# Designing a minibinder against a PTS EIIA type-2 domain

The target was a PTS EIIA type-2 domain-containing protein from Candidatus Glassbacteria. Its binding site spanned helices, strands and loops, with hydrophobic patches set among basic side chains.

Target sequence: MRLMDFISRENVAPDIKARNKEELLTELVGMLHTCGKIGDPAPLVKSLLEREKIMTTGIGRGIAVPHAVSPEVKDQSIILGRIPEGAEYESLDRAPVYFVFLLVGPPEEASIHLKTLARISRLIQHTNFVESIKKAVTAEDILKILAEEDGKHAG

Starting binder, 69 residues: DEEEEEEEEEEYLEVREADPYDIAIFRALQKAVQGDDGGDKDDVREFDRALDRLVERYERFQEERRRRR

The predicted pose of the binder on its target:
Amino acid sequence: MRLMDFISRENVAPDIKARNKEELLTELVGMLHTCGKIGDPAPLVKSLLEREKIMTTGIGRGIAVPHAVSPEVKDQSIILGRIPEGAEYESLDRAPVYFVFLLVGPPEEASIHLKTLARISRLIQHTNFVESIKKAVTAEDILKILAEEDGKHAG
Amino acid sequence: DEEEEEEEEEEYLEVREADPYDIAIFRALQKAVQGDDGGDKDDVREFDRALDRLVERYERFQEERRRRR
Repeated sequence: MRLMDFISRENVAPDIKARNKEELLTELVGMLHTCGKIGDPAPLVKSLLEREKIMTTGIGRGIAVPHAVSPEVKDQSIILGRIPEGAEYESLDRAPVYFVFLLVGPPEEASIHLKTLARISRLIQHTNFVESIKKAVTAEDILKILAEEDGKHAG
Repeated sequence: DEEEEEEEEEEYLEVREADPYDIAIFRALQKAVQGDDGGDKDDVREFDRALDRLVERYERFQEERRRRR
């Protein structure tokens, strides 16, 4: 399984203006709605916020991985977001979030959801990836960096 | 130590079948971030192995459920 199987240019938002967690999640889920991946965005935003209350997905180094499994989602989907000004996210290191991996999927694909979450977590742990993604400016730059790192671990 | 982790995982199963594995992944990631000694490669490998074990455990759990249907 490769992350790039779920990501194309339309799944990348290189210039998000959201300033806090709720605004960020609302904007990202709105992209899924516009792409036809979900019907009503409100239940998914609520599920994402509820997951955040259990344990923040803002893991530090300016990155968050909001995620949820919900019946509203037709197929597993990933949105990549870059927030140049930073969003307040209650991250573990108390720093703003500058890059986000949104991962949502239907309940029937829970195993794929967990595998994808684990794969994203591996990429985040890799120091060169995080620094490279912070320097990216365009959606194409973000996709290129991700595809390169994803290829190193897929075999 | 491992018994305490298993008890926490079982407690979360009352909510959703995948939730304990999700939480375990993020707990492992938190430990990796807190132990930041400049990206020690042994720490990265240990993190990867822990993730593989969590995913494999969940997949075995799901396979056993499908066989009972």

Helix 1 of the binder covered target M55, I59, L114 and L117 and formed a salt bridge with R51, while helix 2 offered acidic residues to target K115 and R122. All structures and outcomes here were computed, and none was confirmed by experiment. Each mutant was made from, and compared with, the best design so far, called the reference.

Mutant 1. Introduced into the binder, I23V + Y58H left predicted affinity about the same. The shorter V23 only grazed target I54 and M55, against which I23 had packed. H58 kept the tyrosine's contacts with target A110 and L114 but lost S111. The missing contacts apparently mattered little, and the reference stayed.

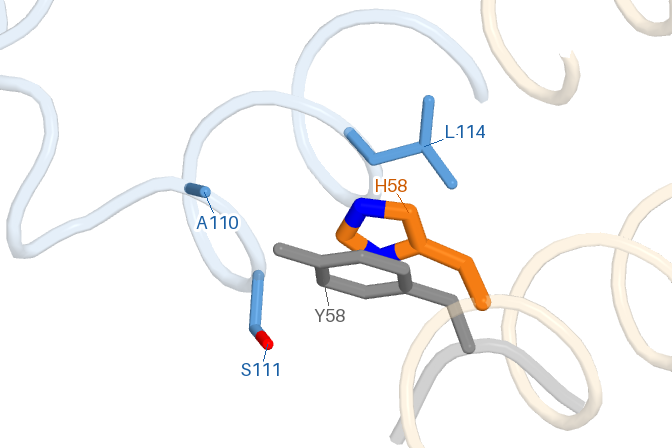
Binder Y58H beside target A110, S111 and L114, with the old side chain gray, the new one orange and target residues blue. These views use one predicted model apiece and draw its polar contacts as dashes; the text follows the consensus of the predictions, so the two can differ.

Mutant 2. For I25L + D52Y, modelled affinity declined. I25 had rested on target L117, and D52 had formed a salt bridge with target R122. The mutant could not be placed reliably, so its contacts were unknown. Tyrosine lacks the charge for that bridge and leucine branches differently from isoleucine, so either could have been responsible.

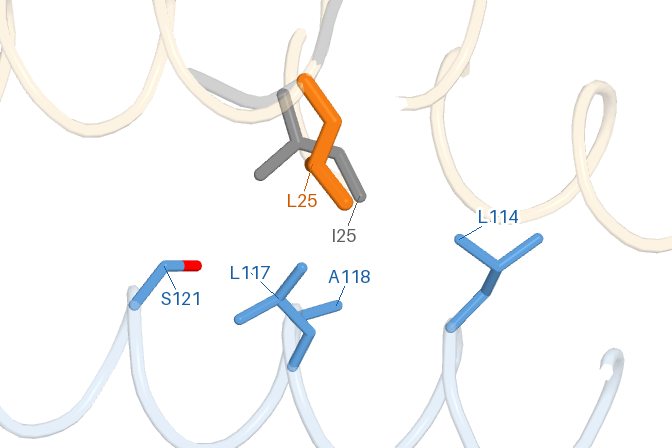
Binder I25L among target L114, L117, A118 and S121.

Mutant 3. D19Y + F26S showed better predicted binding and became the reference. F26 had lain against target T57, I59, V65, H67 and L117, whereas S26 hydrogen-bonded to target R51. Position 19 had no steady contact in either form. Binder E11 and V15 now reached target P107, while D22 stopped packing on target H67 and V44 left target Q125. Removing the ring may have let the helix settle differently, though neither mutation was tested alone.

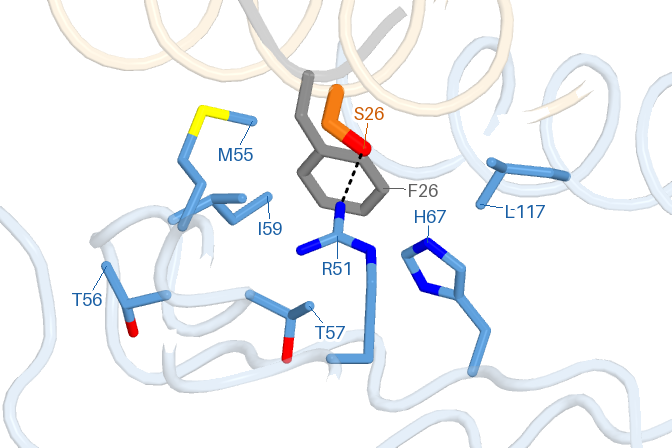
Binder F26S with target R51, T57, I59, H67 and L117.

Mutant 4. In the prediction, I25V + Q62V seemed to hurt binding, and no dependable pose emerged. I25 had touched target L117 and A118, while Q62 had no steady partner. Valine may have been too short at 25, or its modest helix propensity may have mattered at either position.

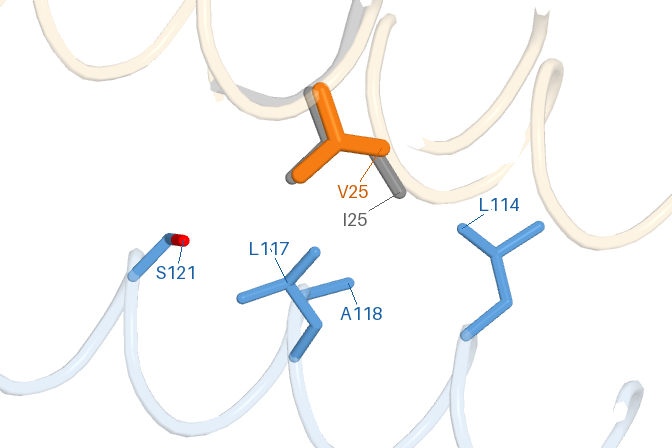
Binder I25V near target L114, L117, A118 and S121.

Mutant 5. L29Y + Q30W was predicted to bind the target far worse. L29 had nestled among target I59, S121, I124 and Q125. Q30 had contacted target M55 and L92 and hydrogen-bonded to the T56 backbone. Two aromatic rings plausibly crowded this region, but the mutant's placement was too uncertain to show it.

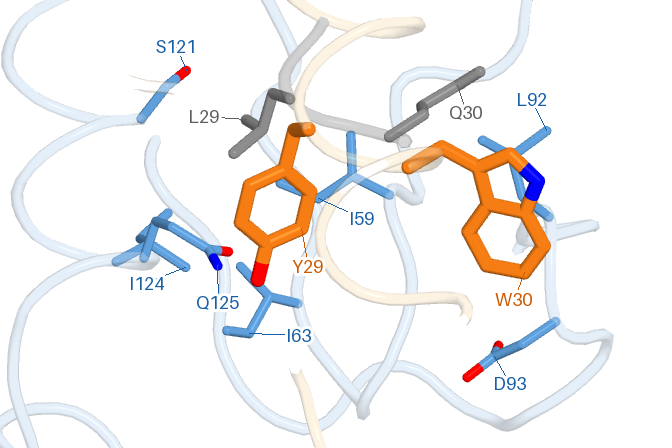
Binder L29Y + Q30W with target I59, L92, S121, I124 and Q125.

Mutant 6. For F47L + D48P, expected binding was on par with that of the reference, which was retained. F47 had touched target S121, R122 and Q125, and L47 kept only Q125. P48 leaned on target R122 as the aspartate had. Binder E11 and V44 also lost their packing on target P107 and H126, respectively. The contacts did not explain why these losses, and a proline in a helix, cost so little.

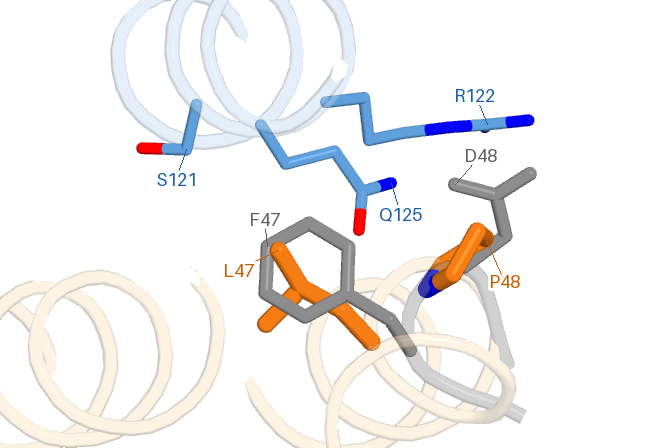
Binder F47L + D48P facing target S121, R122 and Q125.

Mutant 7. Introducing D22V + L29N severely compromised predicted affinity and left the pose unresolved. D22 had made a salt bridge to target R51 and a hydrogen bond to H67, neither possible for a valine side chain. Asparagine put a polar amide where leucine had met hydrophobic target I59 and I124. Either change could have been costly.

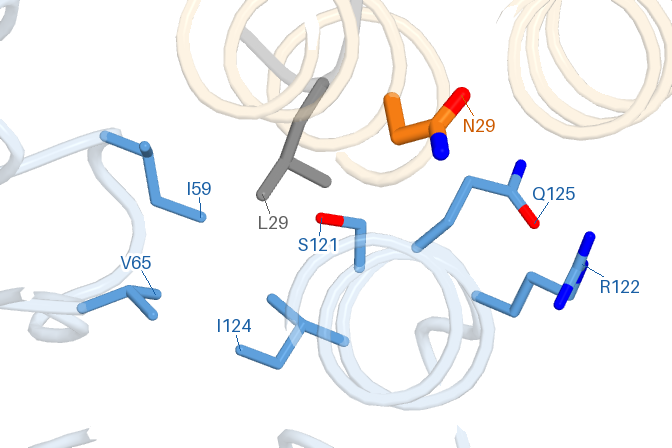
Binder L29N, laid onto the earlier design's pose, near target I59, S121, I124 and Q125.

Mutant 8. For D36P + D48Y, computed affinity fell, and the binder had no clear placement. D36, in the binder's loop, had only brushed target R61, and D48 had rested on target R122. Since proline had been tolerated at 48, lost charge there seemed a less likely cause than tyrosine's bulk or the altered loop.

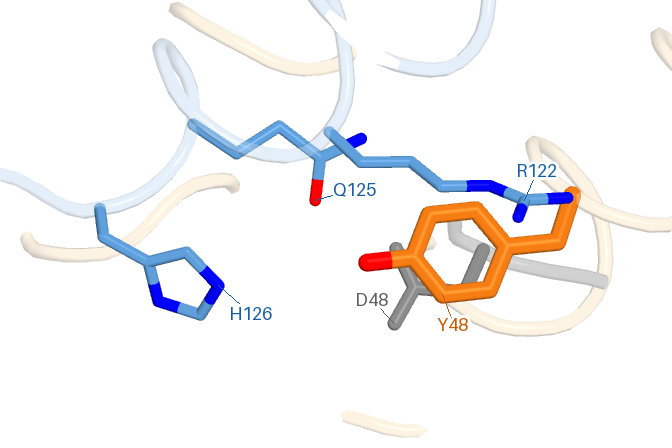
Binder D48Y beside target R122, Q125 and H126.

Mutant 9. Q30W + D48Q showed far poorer predicted binding, with no trustworthy pose. The mutations replaced the amide that bonded to the backbone of target T56 and the acid beside target R122. Both mutants containing W30 had now fared very badly, which suggested that the ring fitted poorly near target M55 and L92, although it was never tested alone.

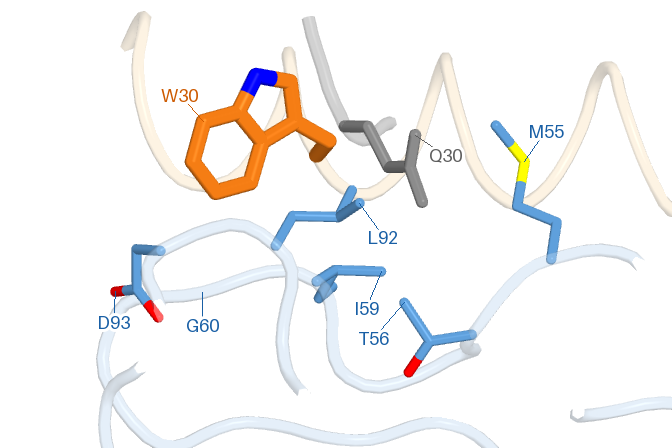
Binder Q30W among target M55, T56, I59 and L92.

Mutant 10. I23L + D52A appeared to hurt modelled binding greatly, and the new contacts could not be established. I23 had only skimmed target R51, I54 and M55, whereas D52 had paired with target R122. As in mutant 2, removing that salt bridge accompanied a decline, making it the likelier cause without clearing L23.

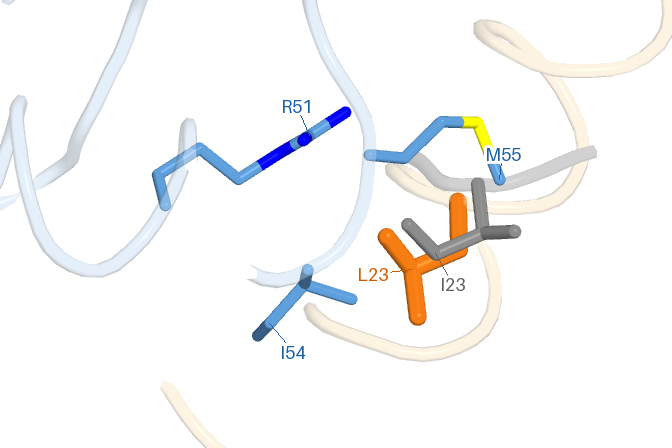
Binder I23L next to target R51, I54 and M55.

Mutant 11. P20R + A50G was predicted to bind the target far better and became the reference. Neither position touched the target steadily before or after, and elsewhere binder L51 lost its packing on target R122. The contacts therefore did not explain the gain. Replacing proline might have relaxed helix 1, but that effect could not be separated from the glycine's.

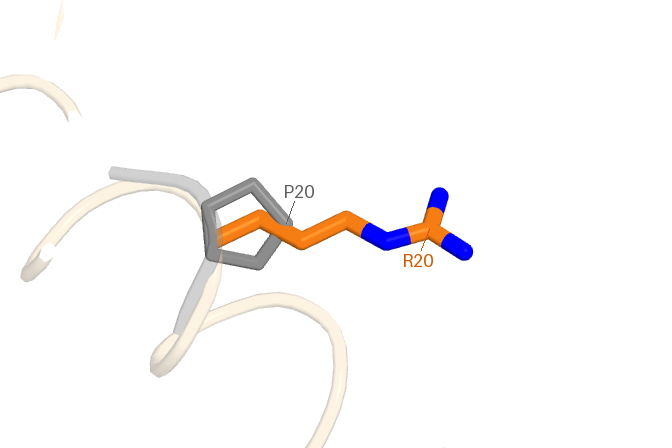
Binder P20R, with no target residue close enough to be drawn.

Mutant 12. For E11L + G39E, binding was expected to be stronger than the reference's, and both mutations were carried forward. E11 had sat near target E108, another negative charge, whereas L11 packed against P107 and E108. In the loop, G39 had lacked a steady contact and E39 just reached target T127. Trading repulsion for packing was a plausible explanation, though E39 may have contributed.

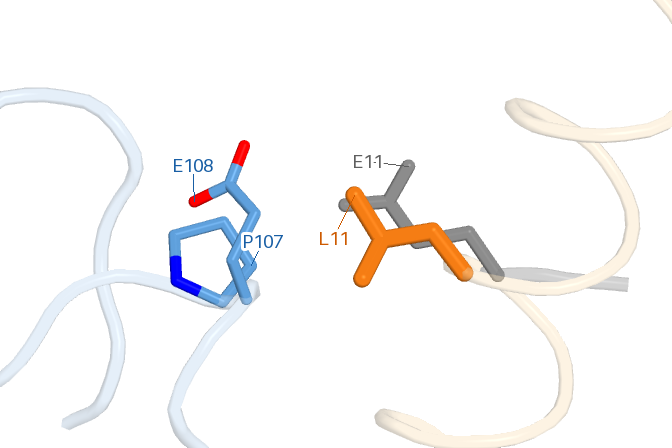
Binder E11L beside target P107 and E108.

Mutant 13. Introduced together, I25V + S26I gave a much lower predicted affinity and no reliable pose. Valine shortened the side chain that had met target L117 and A118, and isoleucine removed the hydroxyl at 26, where serine had hydrogen-bonded to target R51. Two neighboring points of attachment may thus have weakened at once.

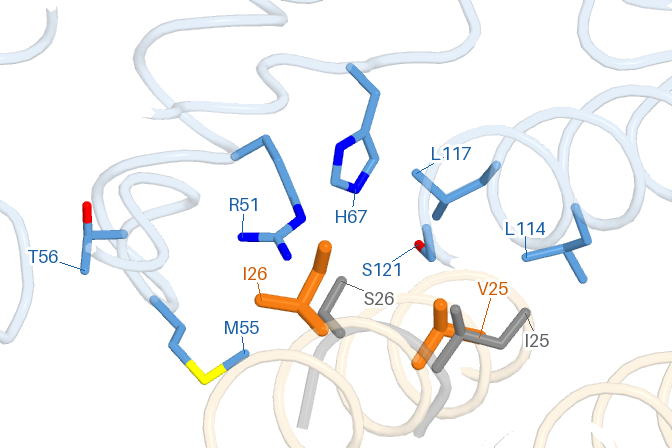
Binder I25V + S26I with target R51, M55, H67, L114 and L117.

Mutant 14. For S26I + V33L, modelled affinity declined. I26 exchanged the hydrogen bond to target R51 for packing on M55 and H67. L33 kept valine's contacts with target I59 and R61, adding I124 and a backbone hydrogen bond to R61. Meanwhile binder Y12, V15 and R16 met target I54, and L11 and V15 left the target's P107 loop. This apparent shift of helix 1 may have cost more than the new contacts repaid.

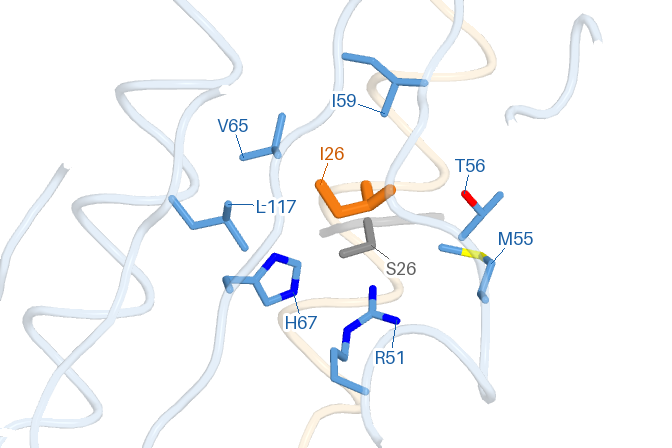
Binder S26I among target R51, M55, I59, H67 and L117.

Mutant 15. D22E + R53D showed essentially unchanged predicted binding and was not adopted. E22 still packed on target H67 and L117 but lost the R51 salt bridge and the H67 hydrogen bond. Instead it reached target H113 and L114, hydrogen-bonding to H113, while binder I23 settled against target R51 and I54. These gains may have offset the losses. Position 53 had no steady contact either way.

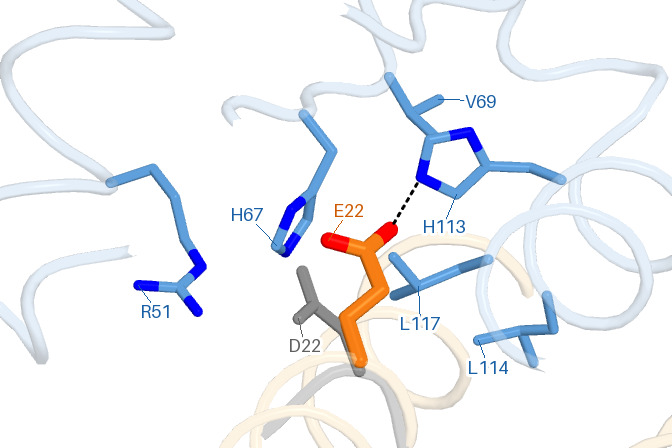
Binder D22E with target R51, H67, H113, L114 and L117.

Mutant 16. D22E + V33L seemed to weaken computed binding. E22 again lost aspartate's polar bonds and packed on target H67, H113, L114 and L117, this time without bonding to H113. L33 stayed on target I59 and R61 and added a backbone hydrogen bond to R61, but binder Q30 lost its hold on target M55 and T56. Both L33 mutants had declined, hinting that the larger residue displaced helix 1.

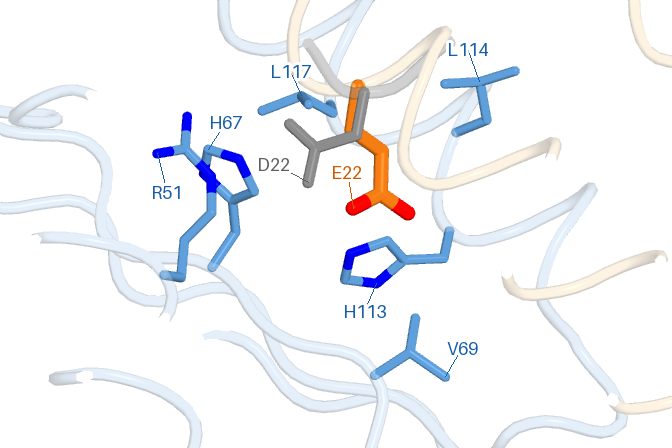
Binder D22E near target R51, H67, V69 and H113.

Mutant 17. I25T + Q62L was predicted to bind the target far worse, and its position on the target was uncertain. Threonine brought a hydroxyl to a position that had faced nonpolar target L117 and A118, whereas Q62 had scarcely touched target S111. Every mutant that replaced I25 had lost ground, which pointed to that position, though each carried a second mutation.

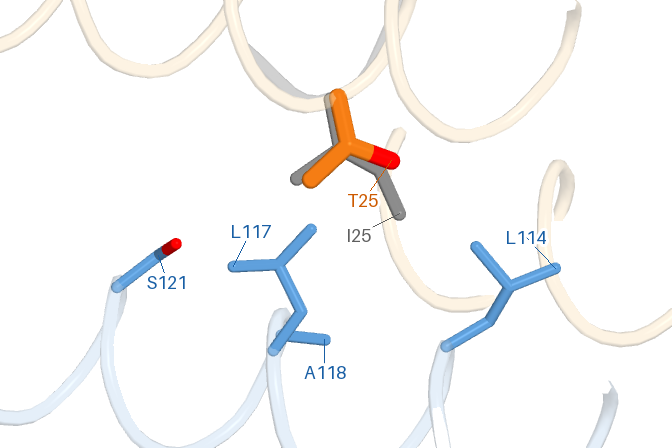
Binder I25T facing target L114, L117, A118 and S121.

The best design was mutant 12, which carried E11L + D19Y + P20R + F26S + G39E + A50G. It was predicted to bind far better than the starting binder, with a confidently modelled interface.

Final sequence: DEEEEEEEEELYLEVREAYRYDIAISRALQKAVQGDDGEDKDDVREFDRGLDRLVERYERFQEERRRRR

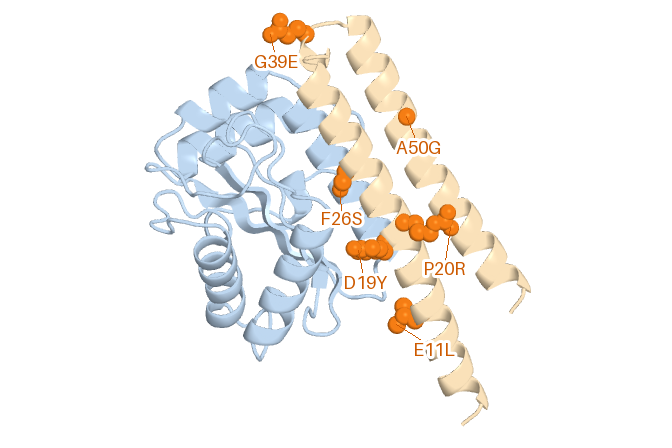
The whole final complex, with the target pale blue, the binder pale orange and side chains that differ from the start as orange spheres.

Against this target, the predictions favored an aliphatic core on binder helix 1: I25 on target L117 and A118, L29 between target I59 and I124, and a compact V33 by target I59 and R61. Polar binder residues flanked it, with D22 bonding to target R51 and H67, a small S26 to R51, and Q30 to the T56 backbone. Near target P107 and E108, the favored design had nonpolar L11 and V15. Its acidic D36, D52 and E59 paired with target R61, R122 and K115, respectively, while F47 and Y58 supplied packing that tolerated smaller side chains. R20 and G50 were favored as a pair despite having no steady target contact.

Because mutations came in pairs, advice on single positions remained an inference. Within that limit, the predictions argued against replacing binder I25, putting an aromatic or polar residue at 29, adding bulk at 26, 30 or 33, and removing the acid at 52.